# Reshaping a nanobody against a DUF2853 domain-containing protein

The nanobody covers a mostly helical surface on its target, a DUF2853 domain-containing protein. A small hydrophobic patch of leucine, isoleucine and alanine lies there among polar residues and positively charged lysines and arginines.

Target sequence: MTDYLADVKKYDAAADEAVVGKIVKHLGIALRNRDSSLVSASDPEELARVKASWCGKKLGVTDDSADKAIATVAKAMAADRSKSRVTFYYLVAKELGKLQSL

Starting nanobody: EVQLLESGGGEVQPGGSLRLSCAASGFDFDDYYVSWYRQAPGKQREWVSTIDIFGNTYYAESVKGRFTISRDNAKNTLYLQMSSLRAEDTAVYYCAKQESVEDLGEGSDVDYWGQGTLVTVKP

Predicted complex (target, then binder):
Amino acid sequence: MTDYLADVKKYDAAADEAVVGKIVKHLGIALRNRDSSLVSASDPEELARVKASWCGKKLGVTDDSADKAIATVAKAMAADRSKSRVTFYYLVAKELGKLQSL
Amino acid sequence: EVQLLESGGGEVQPGGSLRLSCAASGFDFDDYYVSWYRQAPGKQREWVSTIDIFGNTYYAESVKGRFTISRDNAKNTLYLQMSSLRAEDTAVYYCAKQESVEDLGEGSDVDYWGQGTLVTVKP
């Protein structure tokens, strides 16, 4: 059983279960696939997907602040070999000040 | 305005092939799960296949190995390549748009349905 909230809380102890649940719902059954459930922060195509889809289309952020937020989160999660997509998306939304808009 | 316009239906012999298309407009196509459903005469609409926002594909057991779903995000088009068609594949095929899918085959979460395209597999 995957505990997304617990993983997010490793980086934000105050993480709200309802907010994390909305991200889990957004990603849906894609989370059942290992590659879709993880983010490779060293892969430029992966980060471009996060910027275009998550930041741009879902969060409404298309400028360089999205790039900066993604870089900040990738650095914050550098020790995590298997970066959870849920956690990555949560932290990017937090960095952009968009958690409440979810 | 959201629009989903299916095409490519027609009559085909058993064992034959057809390719269905669904032209999408009025929404950011690549941010949505898109699915094919079908409804045979006198039956409930049933799930056929789904493709998610990452390109992962999912199939009903009855079509696995015979049907291939794909999407072309540059053209805002969903496809269903059907092969080895059988009489039980005769149905109206519908394109469906969903923000996300948590449980495959749950039609109640569909945001918008297409008008359908008829596929007839002759006996």

Numbering is sequential along each chain, with no antibody scheme applied. All structures and binding effects here are a model's predictions, presumably sensible but never measured. Each candidate adds its swaps to the incumbent, the best design so far, within the binding loops CDR1, CDR2 and CDR3.

## Y33D and F54Y

In CDR1, Tyr33 rests on target Ile29 and hydrogen-bonds to the backbone of Leu27, Ile29 and Ala30. In CDR2, Phe54 nestles among target Leu27, Ala30, Ser36, Arg49 and Arg85. The candidate is predicted to bind far worse, and it has no reliable placement. Losing the ring at 33, burying a hydroxyl at 54, or both could be responsible.

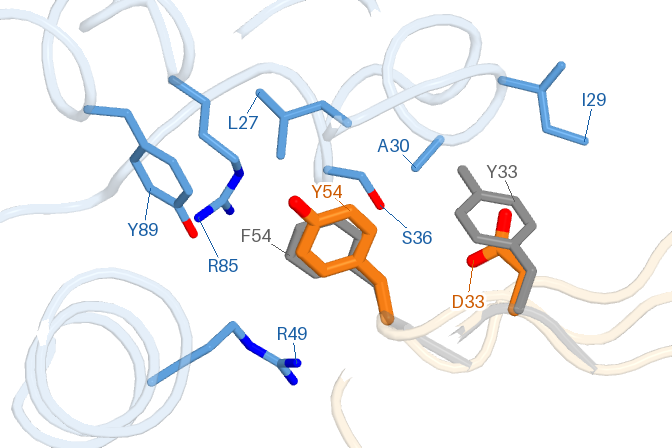
Y33D and F54Y near target Leu27, Ile29 and Arg49, with old side chains gray, new ones orange and target residues blue. Throughout, dashed lines are the polar contacts of just the one model drawn; the discussion ignores those that don't recur across predictions.

## I53M, S100V and E102D

The backbone of CDR2 Ile53 hydrogen-bonds to target Arg49. In CDR3, Ser100 bonds to the backbone of target Lys25 and His26, while Glu102 touches Lys25 and bonds through its own backbone to Arg32. A large predicted loss follows. The new contacts are uncertain, but valine lacks serine's hydroxyl, which may matter.

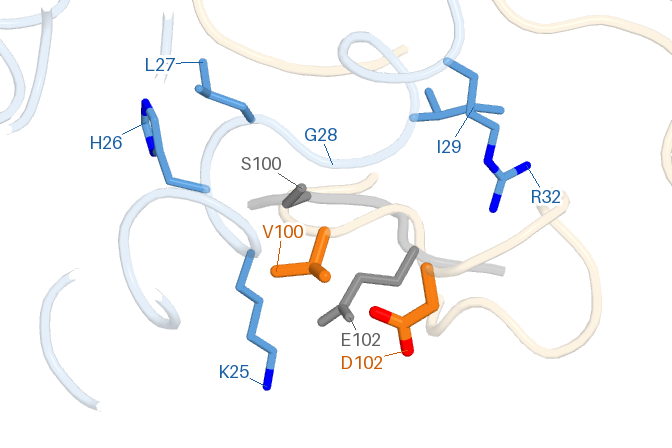
S100V and E102D beside target Lys25, His26 and Arg32.

## F54Y, V101I and E102D

Alongside Phe54 in its niche and Glu102 at target Lys25, this candidate changes CDR3 Val101, which lies against target Ile29 and shares a backbone-to-backbone hydrogen bond with it. It is far inferior by the score, with no dependable pose. Extra bulk at 54 or 101 might disturb a close fit.

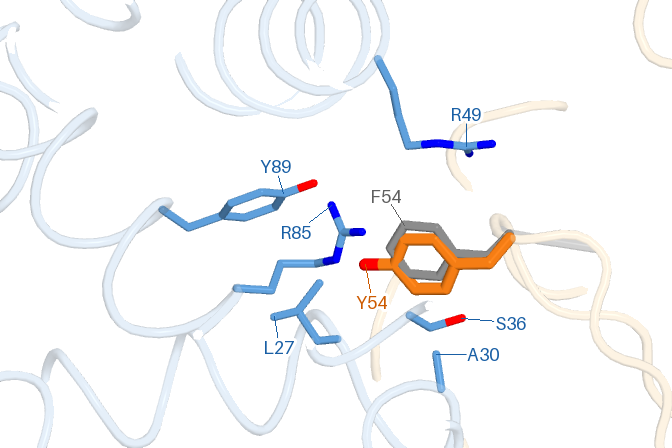
F54Y among target Leu27, Ser36, Arg49 and Arg85.

## F54Y, N56Y and E102L

Phe54 and Glu102 now change together with CDR2 Asn56, which touches target Asn33 and hydrogen-bonds to Ser36. The result is a steep predicted loss and an unresolved interface. Every candidate carrying F54Y has fared badly, casting suspicion on the added hydroxyl, though other swaps always accompany it.

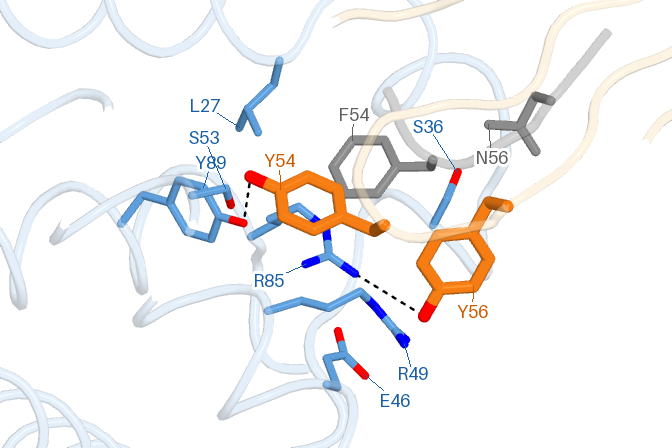
F54Y and N56Y near target Ser36, Arg49 and Arg85.

## D30L, Y58F and E102D

CDR1 Asp30 has no lasting target contact. CDR2 Tyr58 leans on target Ile29 and hydrogen-bonds to Asn33, and Glu102 meets Lys25 and Arg32. This combination is predicted to bind much worse and cannot be placed with confidence. Removing the Tyr58 hydroxyl may contribute, as may shortening Glu102.

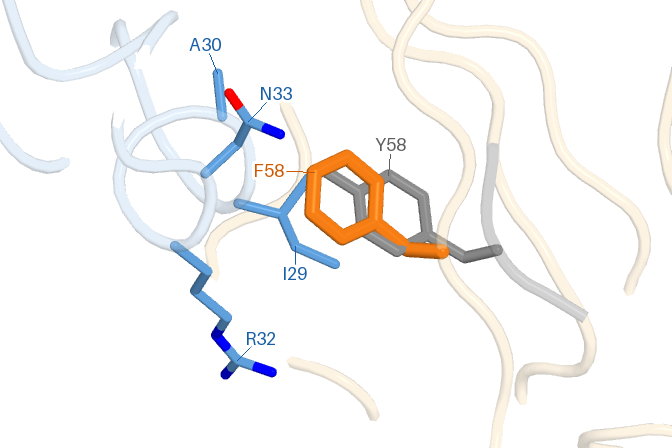
Y58F beside target Ile29 and Asn33.

## Y58L, V101L and D103W

Binder Tyr58 and Val101 both press on target Ile29, whereas CDR3 Asp103 only grazes Ile29 and Arg32. By the score, the candidate is far inferior. No trustworthy pose emerges, perhaps because reshaping several neighbours of Ile29 at once spoils the fit around it.

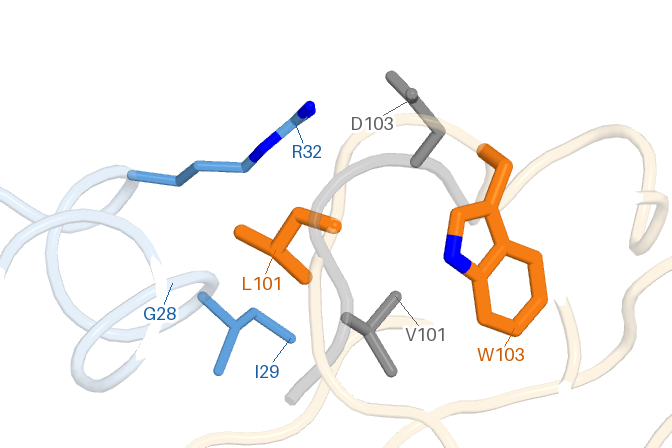
V101L and D103W near target Gly28, Ile29 and Arg32.

## D31W and Y58L

CDR1 Asp31 lies against target Lys57, and Tyr58 spans target Ile29 and Asn33. The predicted loss is large, so the starting design remains the incumbent. With the pose uncertain, chemistry offers only suggestions: tryptophan removes a negative charge beside a lysine, and leucine cannot reproduce tyrosine's hydrogen bond.

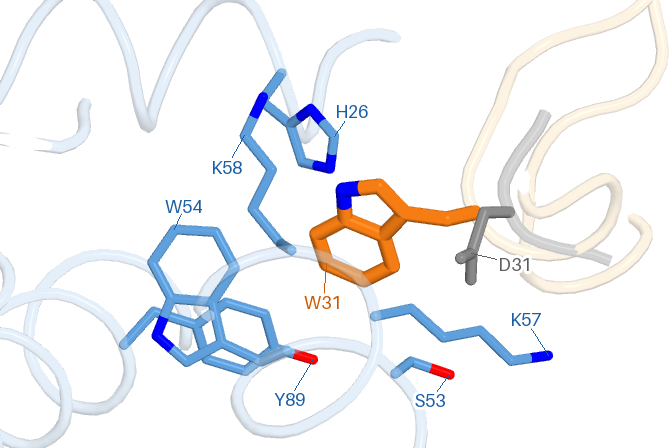
D31W near target His26, Lys57 and Lys58.

## Y33F and I53L

Binder Tyr33 contacts target Ile29 and hydrogen-bonds to the surrounding backbone, while the Ile53 backbone bonds to target Arg49. This pair is predicted to bind better and becomes the incumbent.

Phe33 keeps the Ile29 contact without the hydrogen bonds, suggesting that the ring matters more than its hydroxyl. Leu53 gives up the Arg49 bond and settles against target His26. Binder Ser100 loses its bond to His26 but gains packing against Lys25. Better nonpolar fit may outweigh the lost bonds, since polar groups pay a price to shed water, though neither swap can be credited alone.

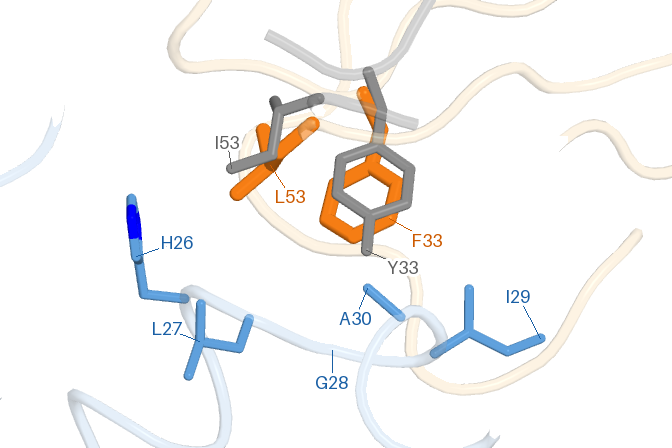
Y33F and I53L beside target His26 and Ile29.

## D30W and F54E

In this incumbent, Asp30 forms a salt bridge with target Lys57, and Phe54 still fills its niche. The candidate is inferior by the score.

Trp30 merely brushes Lys57. Glu54 hydrogen-bonds to target His26, Ser53 and Tyr89 and touches Leu27, while binder Asp31, Phe33 and Asn56 lose their packing. The new polar bonds apparently fail to repay the contacts given up.

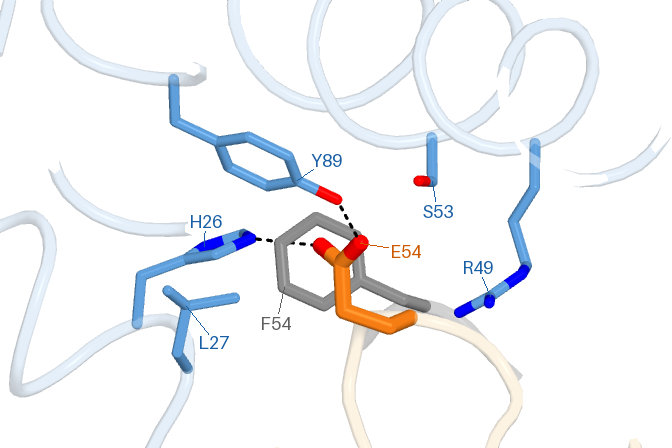
F54E among target His26, Ser53 and Tyr89.

## N56G and E102I

Binder Asn56 engages target Asn33 and Ser36, and Glu102 bonds through its backbone to target Arg32. Swapping both brings a predicted loss. Gly56 makes no stable contact, which is the likelier cause, because Ile102 keeps the Arg32 bond and adds contact with Lys25. Binder Tyr58 also gains a bond to the target Ile29 backbone.

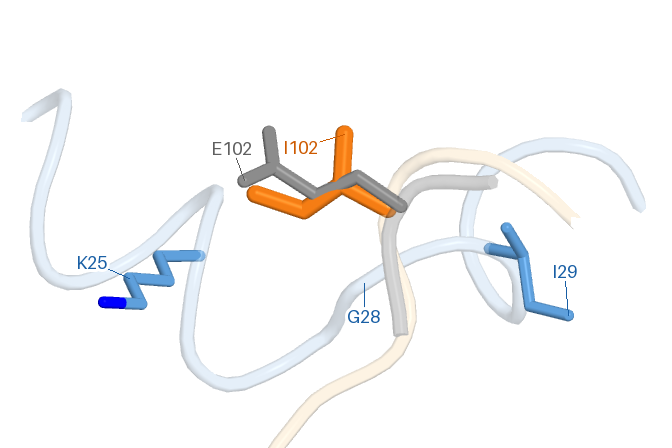
E102I near target Lys25, Gly28 and Ile29.

## E102T, D103E and G107L

In CDR3, Glu102 makes its backbone bond to target Arg32, Asp103 now forms a salt bridge with that arginine, and Gly107 has no regular partner on the target. The candidate is superior by the score, and all three swaps carry forward.

Thr102 retains the backbone bond, Glu103 only skims target Ile29 and Arg32, and Leu107 finds no lasting contact. These contacts do not explain the gain.

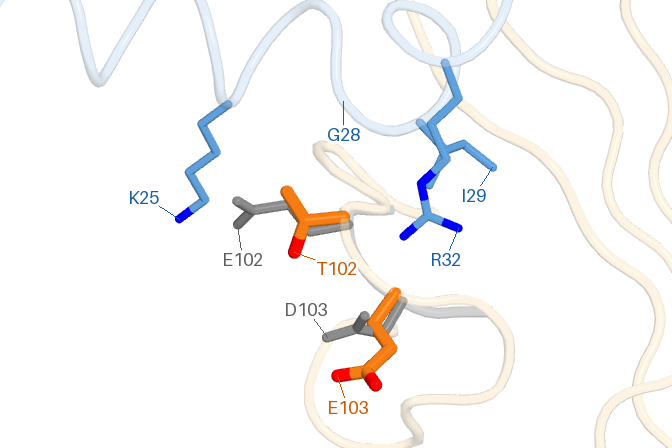
E102T and D103E near target Lys25, Ile29 and Arg32.

## F54E and V101K

Charged residues replace binder Phe54, seated against target Leu27 and Ala30, and Val101, seated against Ile29. The design is predicted to bind far worse and lacks a convincing pose. Charges are costly to bury, so either could be unwelcome on this hydrophobic patch.

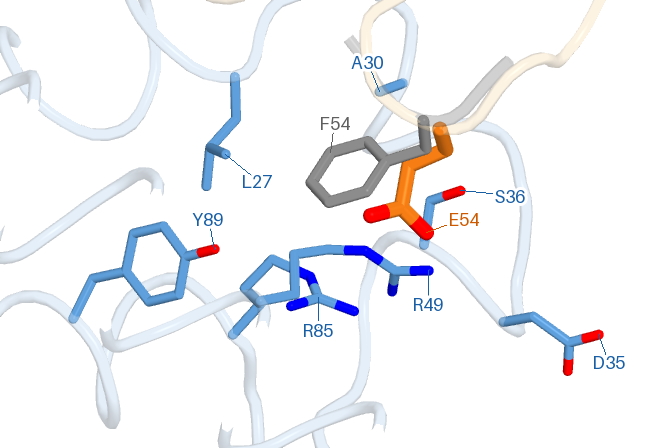
F54E among target Leu27, Ala30, Arg49 and Arg85.

## T102F and E106D

The binder's Thr102 backbone bonds to target Arg32, while Glu106, further along CDR3, has no persistent target contact. The outcome is a predicted loss. Phe102 keeps the bond and reaches target Lys25, and Asp106 remains unengaged. The contacts leave the loss unexplained, although they show that extra packing does not guarantee a gain.

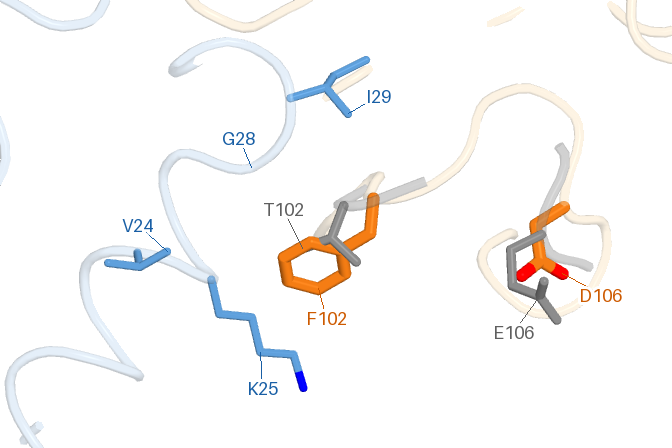
T102F and E106D with target Val24, Lys25 and Ile29.

## F29I and V34M

Neither Phe29 nor Val34, both in the binder's CDR1, touches the target consistently. Together the swaps yield a predicted gain and enter the incumbent. The new residues make no steady target contact either, but binder Asp31 acquires a salt bridge with target Lys57. Repacking within the nanobody may position the loop more favorably.

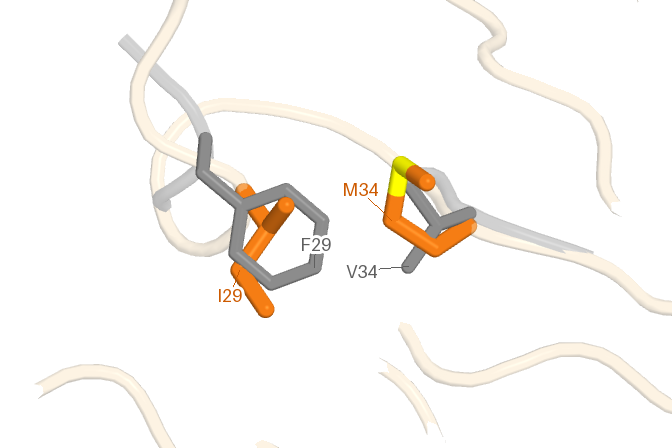
F29I and V34M in the binder, with no target residue close enough to draw.

## F33A and L53W

Binder Phe33 rests on target Ile29, and Leu53 on target His26. Shrinking one and enlarging the other leaves the candidate far inferior by the score. Its placement is unreliable; alanine probably forfeits the ring's packing, and tryptophan may be too large for its space.

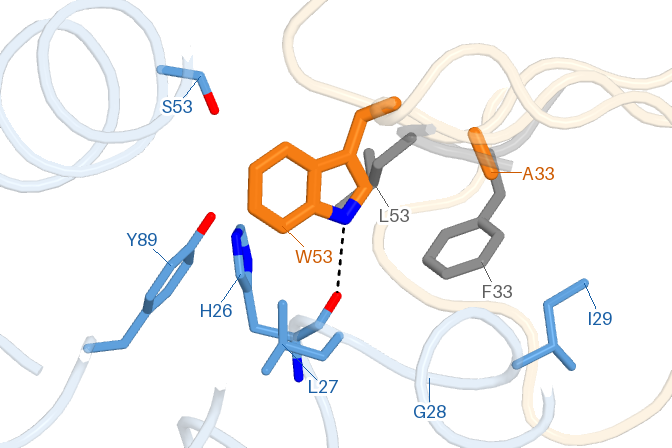
F33A and L53W near target His26, Ile29 and Tyr89.

## F54G, V101N and T102Q

Binder Phe54 occupies the niche by target Leu27, Val101 adjoins target Ile29, and Thr102 bonds to Arg32. This candidate is predicted to bind much worse, with no clear binding arrangement. Glycine would empty the niche and asparagine would put a polar group against Ile29, both plausible causes.

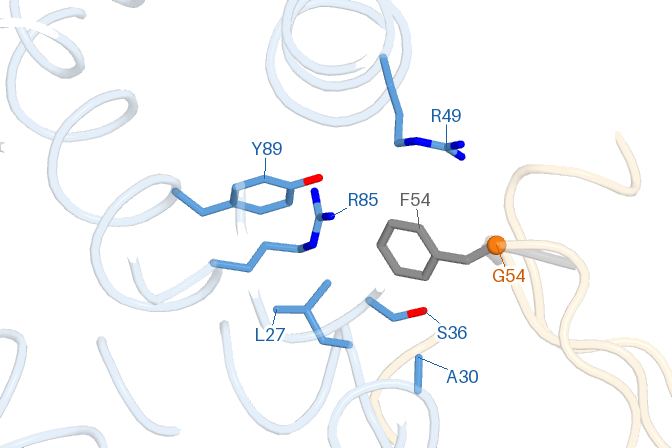
F54G among target Leu27, Ala30, Arg49 and Arg85.

## The resulting design

The overall best carries F29I, Y33F, V34M, I53L, E102T, D103E and G107L. It is predicted to bind far better than the start, with a confidently modelled interface.

Final sequence: EVQLLESGGGEVQPGGSLRLSCAASGFDIDDYFMSWYRQAPGKQREWVSTIDLFGNTYYAESVKGRFTISRDNAKNTLYLQMSSLRAEDTAVYYCAKQESVTELGELSDVDYWGQGTLVTVKP

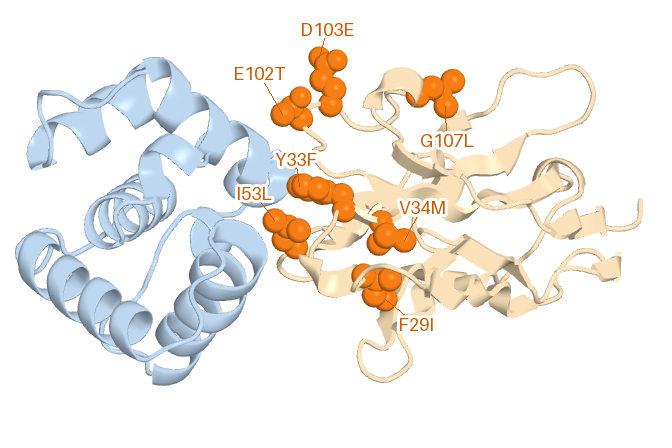
The final complex, with the target pale blue, the binder pale orange and side chains that differ from the start as orange spheres.

## What this target wants from a binder

The predictions favor a hydrophobic centre. Binder Phe33, Tyr58, Val101 and Leu104 gather around target Ile29, Leu53 meets His26, and Phe54 fits among Leu27, Ala30, Ser36, Arg49 and Arg85. This suggests aromatic rings at 33, 54 and 58, and moderately sized aliphatic side chains at 53, 101 and 104.

Around that centre, they favor well-placed polar groups. Binder Asn56 hydrogen-bonds to target Ser36, Tyr58 to Asn33 and the Ile29 backbone, and Ser100 to the Lys25 backbone. The backbones of binder Val101 and Thr102 hold target Ile29 and Arg32. Acidic side chains suit the lysines: binder Asp28 and Asp31 pair with target Lys57, and Glu99 with Lys58.

The predictions argue against replacing Phe54, Asn56, Tyr58 or Val101, removing the ring at 33, or putting a large hydrophobic residue at 102. Every candidate that does so shows a predicted loss, although each carries several swaps, so the blame on any single position remains an inference.